The target is a PqqD family protein from unclassified Theionarchaea.

Target sequence: MRLFVVKTGGRTLRVRKEDFGCAILDRDLYVEGNETVYKVLELFSQGKTLEEAIHILAERENASPEEVRKDVLSLIKMFNDFGWFCEFTETEGE

Starting nanobody, numbered sequentially along the chain: DVQLQESGGGLVQAGGSLRLSCAASGSTSGIYGMGWWRQAPGKEREFVARIIGDTMILLADSVKGRFTISIDSAENTLALQMNRLKPEDTAVYYCFAVADRVYWGQGTQVTVSS

In silico complex, binder last:
């Protein structure tokens, strides 16, 4: 069983690997994410930057970095709705 | 452009179960997330659950393990299965859908008696 934490904006996300992807706990919010959500959070837990995570995922999935970037940025925007990883898009959107 | 119709509310004893439904109609092809909020008398609205495509399911920690959210794509219907209900679950439950903007249903009353 894989369990790790990811810190963002003063929050600590507790992530557990599941057969459907992952389970995430953020204080009062419980989230179930798919396998892609798990992979992205795992890379962030290892201290990867957004760009490093995109590159690593593209290599692992044998996919174009451009397509992976689009997918990851879309996921980050969804995370922003929960207050997660806003520091990424604030920098990118300015 | 999106119309939401809730159903399935009612009166139930503590420990019981209810299943809420929300049918979406109109311009539904642009919906990428649906969910439920609730509001008890004299309280602020409280997030309950949200499903975002096949990417994520979100639940308030207070309902985790008791409530299950799902979507029936064949009927374009969102469901909330509520088990082990408690008096503090008493509220008006509002369906919402996220697309070009957030659309809301009219609400359905859930009352849990002790």
């Amino acid at each position: 069983m894989r369990l790790f934490v990811v810190k963002t904006g003063g929050r600590t996300l507790r992530v557990r690997k599941e057969d459907f992807g992952c389970a995430i706990l953020d204080r009062d919010l419980y989230v179930e994410g798919n396998e892609t959500v798990y992979k992205v959070l795992e890379l962030f837990s290892q201290g990867k930057t957004l760009e490093e995570a995109i590159h690593i995922l593209a290599e692992r999935e044998n996919a174009s970095p451009e397509e992976v970037r689009k997918d990851v940025l879309s996921l980050i925007k969804m995370f922003n709705d929960f207050g997660w990883f806003c520091e990424f898009t604030e920098t990118e959107g300015e | 452009d999106v119309q939401l119709q809730e159903s399935g509310g009612g009166l139930v004893q503590a420990g019981g179960s209810l299943r809420l439904s929300c049918a979406a109609s109109g311009s539904t092809s642009g919906i990428y997330g649906m969910g439920w909020w609730r509001q008890a008398p004299g309280k602020e609205r409280e997030f309950v659950a949200r499903i975002i495509g096949d990417t994520m399911i979100l639940l308030a920690d207070s309902v985790k393990g008791r409530f299950t959210i799902s979507i029936d794509s064949a009927e374009n219907t969102l469901a909330l299965q509520m088990n082990r209900l408690k008096p503090e679950d008493t509220a008006v439950y509002y369906c919402f859908a996220v697309a070009d903007r957030v659309y809301w249903g009219q609400g359905t009353q859930v009352t849990v008696s002790s």

All structures and binding changes described here are computational predictions, not experimental observations.

The first variant is Met56→Leu, in the binder's CDR2, where methionine packs against target Val31, Val37, Met78, Phe79 and Phe82. With this edit, the binder is predicted to hold the target far less firmly. No reliable bound arrangement emerges. A long, flexible methionine may fit among these nonpolar residues in a way that the shorter, branched leucine cannot. The starting sequence remains the working design.

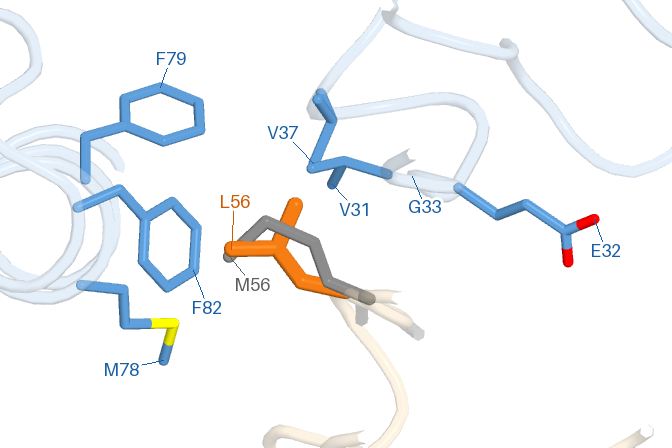
Met56→Leu near target Val31, Val37, Met78, Phe79 and Phe82, with the old side chain gray, the new one orange and target residues blue. Dashes in these pictures mark polar contacts in a single prediction; a bond that most other predictions lack is treated as absent in the text.

Thr55→Ser changes the neighboring CDR2 residue, which forms a backbone-to-backbone hydrogen bond with target Asn34. Carrying serine, the binder is expected to attach much less firmly. The model cannot place it with confidence. Serine keeps the hydroxyl but lacks threonine's methyl branch, which may help shape the backbone for binding. The edit is dropped.

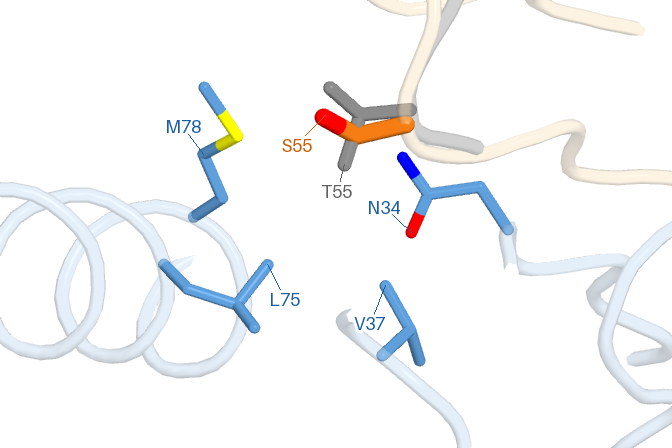
Thr55→Ser with target Asn34, Val37, Leu75 and Met78.

Thr55→Ile replaces the same threonine, whose backbone pairs with target Asn34. The predicted interaction between the target and this variant benefits. The hydrogen bond persists, and isoleucine adds packing against Met78 on a target helix. It probably helps by keeping a branch at the β-carbon while presenting more nonpolar surface. Ile55 enters the working design.

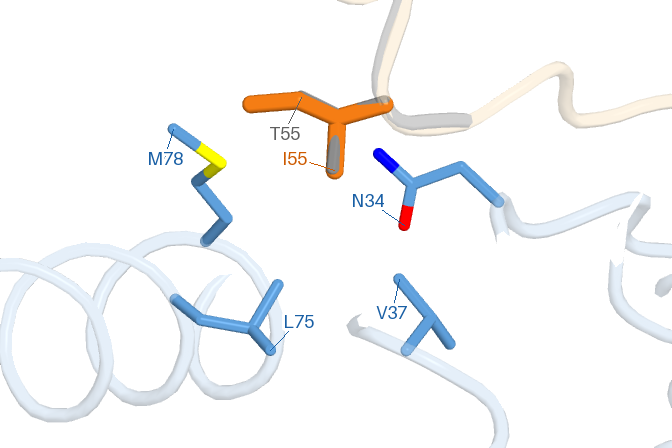
Thr55→Ile with target Asn34, Val37, Leu75 and Met78.

Gly33→Ser lies in the binder's CDR1, where the glycine makes no consistent contact with the target. With Gly33→Ser, the binder is computed to hold the target more firmly. Serine makes no consistent contact either, so the contacts do not explain the gain, although restricting a flexible backbone could contribute. Ser33 is carried forward with Ile55.

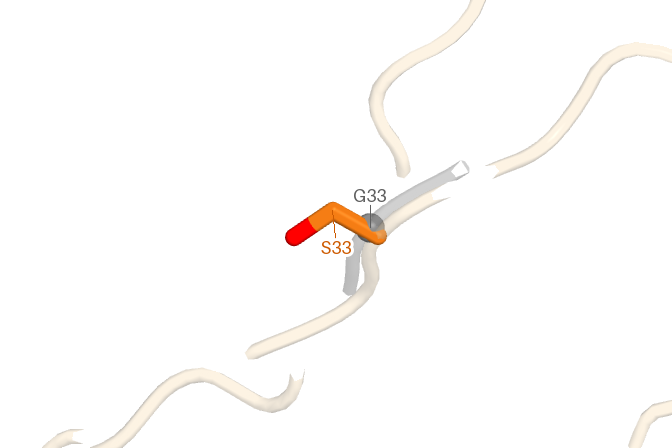
Gly33→Ser in the binder, with no target residue close enough to be drawn.

Ile52→Tyr alters a CDR2 side chain that rests against target Met78 and Phe82. Carrying tyrosine, the binder is predicted to attach more firmly. The new residue keeps both contacts and also reaches target Asp81, packing against it and forming a hydrogen bond. A broad ring with a polar tip seems well matched to this helical surface, where an acid adjoins nonpolar residues. Tyr52 joins the working design.

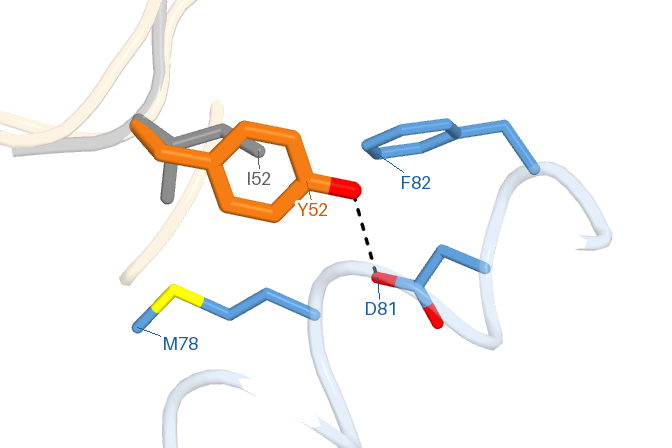
Ile52→Tyr with target Met78, Asp81 and Phe82.

Tyr32→His changes a binder CDR1 residue that only grazes target Asp81. The modelled interaction is essentially unaffected. Histidine has no lasting contact with the target, suggesting that the tyrosine's marginal contact contributes little. The working design keeps Tyr32.

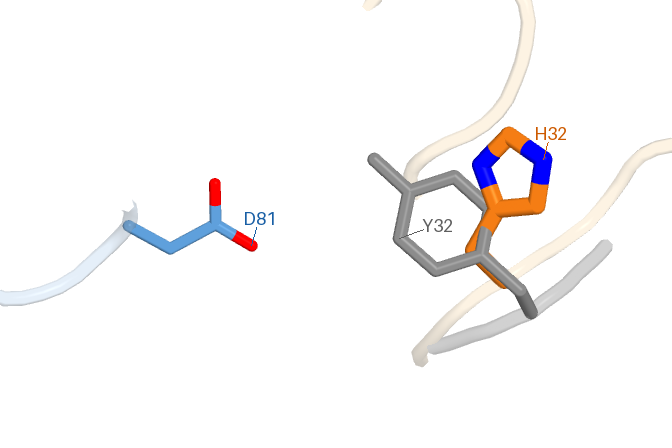
Tyr32→His with target Asp81.

Arg50→Gln removes the positive charge from a CDR2 residue that forms a salt bridge with target Asp81. With glutamine, the binder is predicted to hold the target about as firmly. The salt bridge disappears and no regular contact replaces it. Its net value may be small because charged groups give up favorable interactions with water in order to pair. Arg50 is retained.

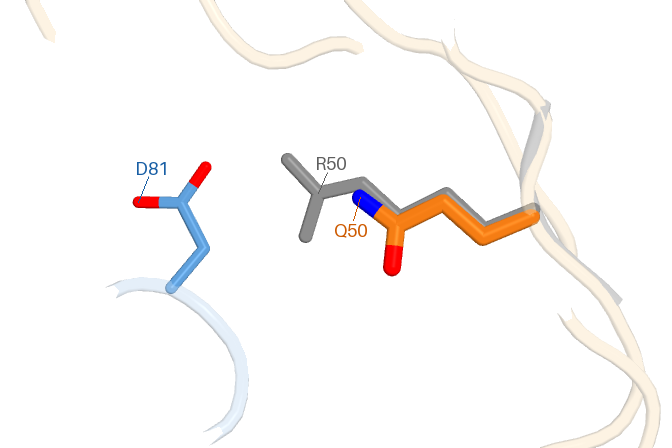
Arg50→Gln with target Asp81.

Leu59→Phe affects a CDR2 residue that packs against target Tyr30 and shares a backbone hydrogen bond with it. Carrying phenylalanine, the binder is expected to attach with roughly equal firmness. The packing is lost but the hydrogen bond survives, which suggests that the backbone matters more here than the side chain. Leu59 stays.

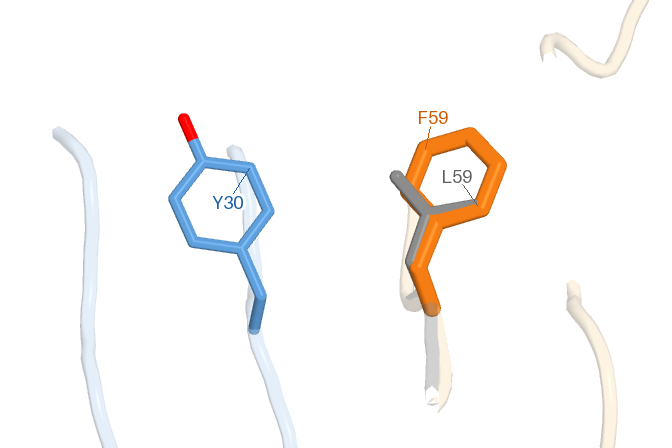
Leu59→Phe with target Tyr30.

Ile55→Asn puts an amide in place of the isoleucine that touches target Met78 and pairs through its backbone with target Asn34. The computed interaction suffers greatly. Asparagine preserves both contacts and even adds one with target Leu75. The likely difficulty is chemical: a polar group sits against nonpolar side chains that cannot satisfy its hydrogen bonding, and the β-branch is gone. The working design keeps Ile55.

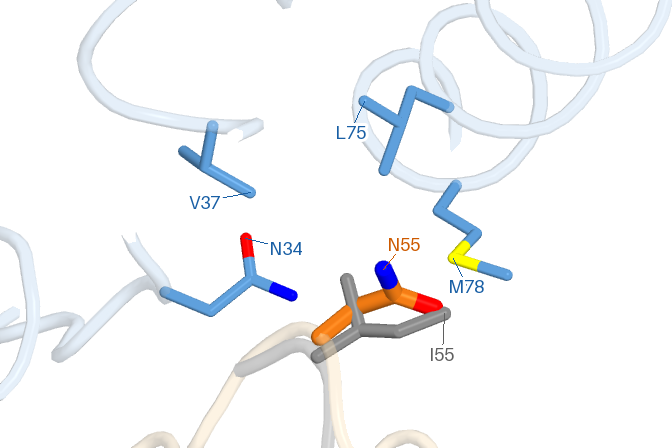
Ile55→Asn with target Asn34, Val37, Leu75 and Met78.

Ile57→Val shortens a CDR2 residue whose backbone is hydrogen-bonded to that of Glu32, on a target strand. With valine, the binder is predicted to hold the target with much the same firmness. The bond remains. Both residues are β-branched and suit an extended backbone, so the missing carbon probably matters little. The edit is not adopted.

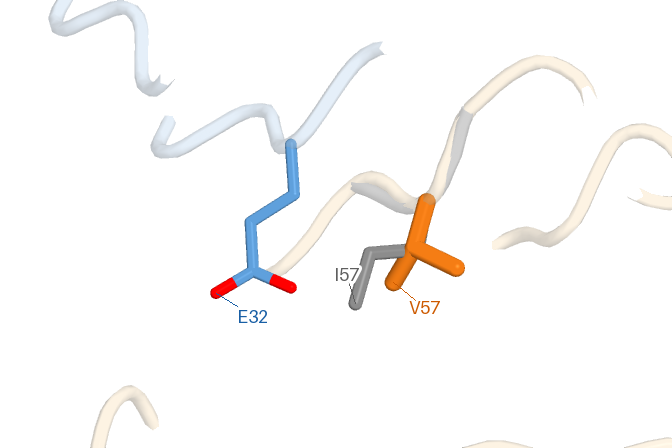
Ile57→Val with target Glu32.

Leu58→Asp introduces a negative charge in CDR2, where leucine packs against target Leu29, Val31 and Phe82. Carrying aspartate, the binder is expected to attach far less firmly. Of those partners only Phe82 remains. Binder Arg50 now touches target Phe82 but loses its salt bridge to Asp81. Binder Phe47 also parts from target Leu29, and binder Leu59 loses its backbone bond to target Tyr30. A charge in this hydrophobic patch is probably costly enough to unsettle the surrounding interface. Leu58 is kept.

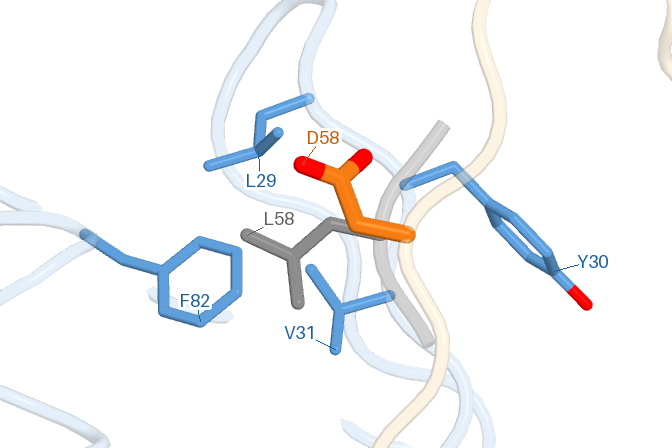
Leu58→Asp with target Leu29, Tyr30, Val31 and Phe82.

Leu58→Lys places a positive charge at the same site, where leucine meets target Leu29, Val31 and Phe82. The predicted interaction with this variant suffers severely. Lysine touches Leu29 and Phe82 but not Val31. In the binder's framework, Phe47 loses target Leu29, and Asp61 loses both its packing and its backbone bond with target Asp28. The patch appears to disfavor either charge, even on a long aliphatic stem. The working design is unchanged.

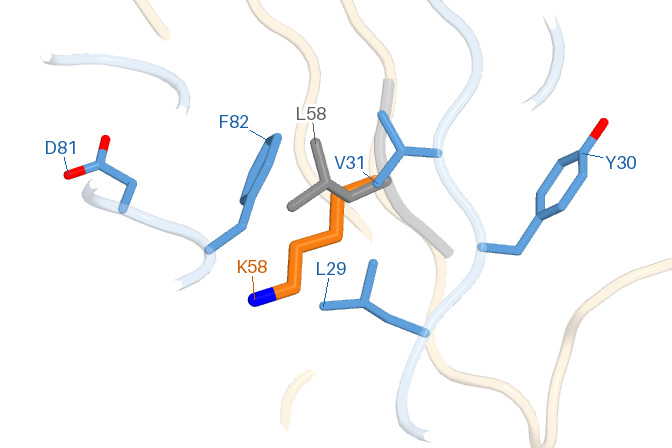
Leu58→Lys with target Leu29, Tyr30, Val31, Asp81 and Phe82.

Tyr52→Val exchanges the ring that contacts target Met78, Asp81 and Phe82, and hydrogen-bonds to Asp81, for a small branched side chain. With valine, the binder is computed to hold the target much less firmly. Only the Met78 contact is left. Valine is apparently too short to span this surface, and it has no polar group to offer the acid. Tyr52 stays.

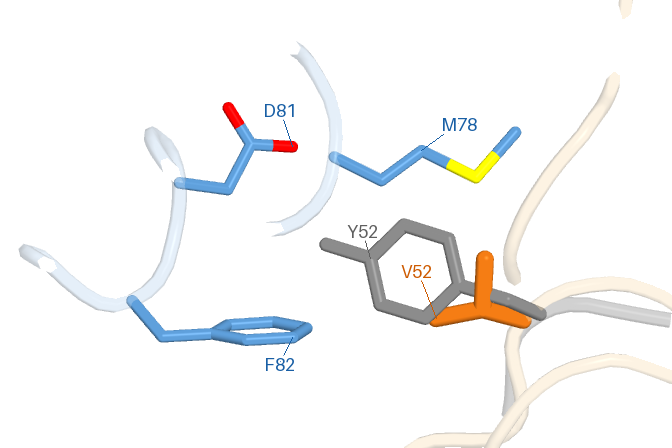
Tyr52→Val with target Met78, Asp81 and Phe82.

Tyr32→Asn returns to the binder CDR1 tyrosine that lightly brushes target Asp81. Carrying asparagine, the binder is predicted to attach about as firmly as the working design. Like histidine, asparagine makes no persistent target contact, so this position seems peripheral. Tyr32 is left in place.

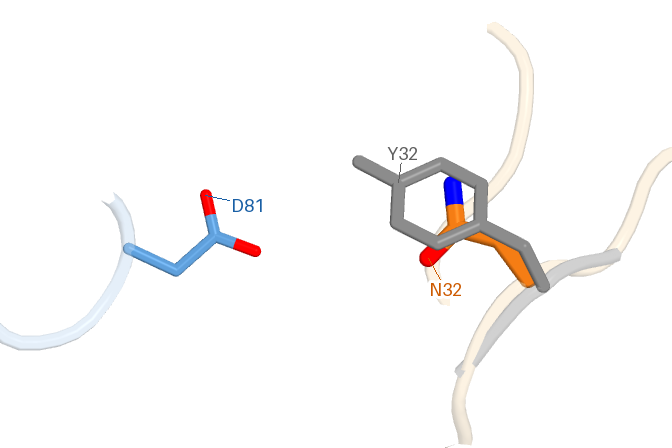
Tyr32→Asn with target Asp81.

Tyr52→Gly deletes the binder side chain that lies across target Met78, Asp81 and Phe82 and forms a hydrogen bond with Asp81. The modelled interaction suffers heavily. No dependable placement on the target is found. Glycine presumably leaves the helical surface uncovered and may also loosen CDR2. The edit is discarded.

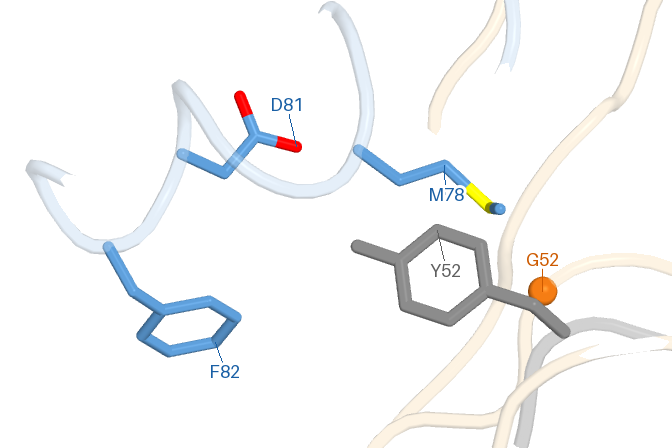
Tyr52→Gly with target Met78, Asp81 and Phe82.

Ile55→His substitutes a polar ring for the isoleucine that packs on target Met78 and shares a backbone bond with target Asn34. With histidine, the binder is predicted to hold the target far less firmly. Both contacts persist and target Leu75 is added, but binder Phe47 loses target Leu29, and binder Leu59 loses its packing and backbone bond with target Tyr30. The ring may fit poorly against the nonpolar helix face and shift the binder. Ile55 is retained.

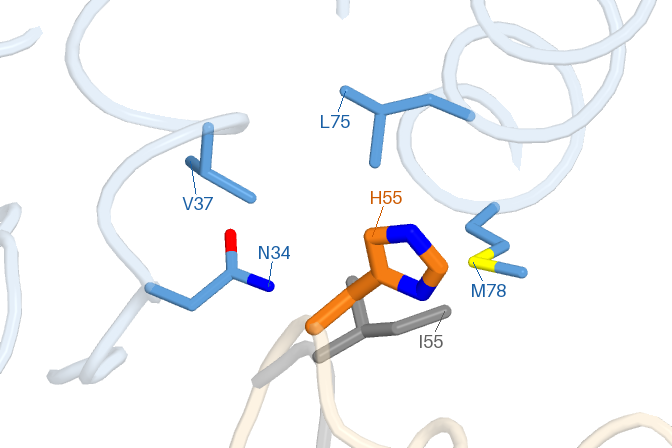
Ile55→His with target Asn34, Val37, Leu75 and Met78.

The best design overall carries Gly33→Ser + Ile52→Tyr + Thr55→Ile. It is predicted to bind far more strongly than the starting nanobody, and its interface is modelled with confidence.

Final sequence: DVQLQESGGGLVQAGGSLRLSCAASGSTSGIYSMGWWRQAPGKEREFVARIYGDIMILLADSVKGRFTISIDSAENTLALQMNRLKPEDTAVYYCFAVADRVYWGQGTQVTVSS

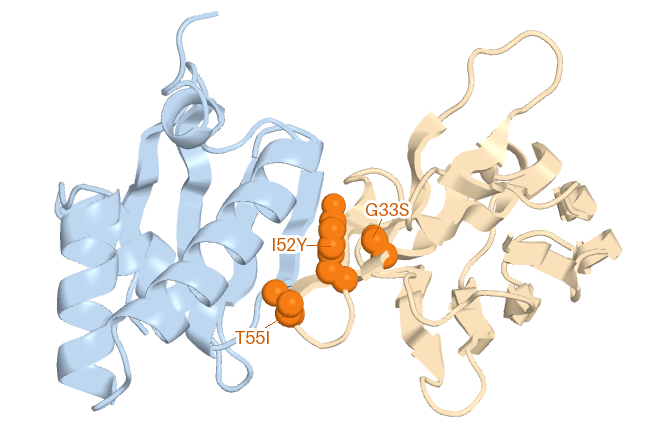
The whole final complex, with the target pale blue, the binder pale orange and the side chains that differ from the start shown as orange spheres.

The predictions favor a binder that runs CDR2 along the target's strand while covering the nonpolar surface between that strand and the nearby helix. Binder positions 55, 57, 59 and 61 make backbone hydrogen bonds to target Asn34, Glu32, Tyr30 and Asp28, respectively, and framework residues Phe47 and Lys64 pack against target Leu29 and Tyr30.

The side chains that matter most are at binder positions 52, 55, 56 and 58. Position 52 favors a large aromatic residue able to cover target Met78 and Phe82 and hydrogen-bond to Asp81. Position 55 favors a nonpolar, β-branched residue against Met78. Position 56 favors flexible methionine among target Val31, Met78, Phe79 and Phe82, and position 58 favors hydrophobic leucine against Leu29, Val31 and Phe82. Serine is preferred to glycine at binder position 33, for reasons the contacts do not reveal, while binder positions 32, 50, 57 and 59 tolerate the substitutions tried.

The predictions argue against small residues at binder position 52, serine, asparagine or histidine at 55, leucine at 56 and either charge at 58. Added contacts do not make up for a side chain whose chemistry is ill suited to the surface it meets.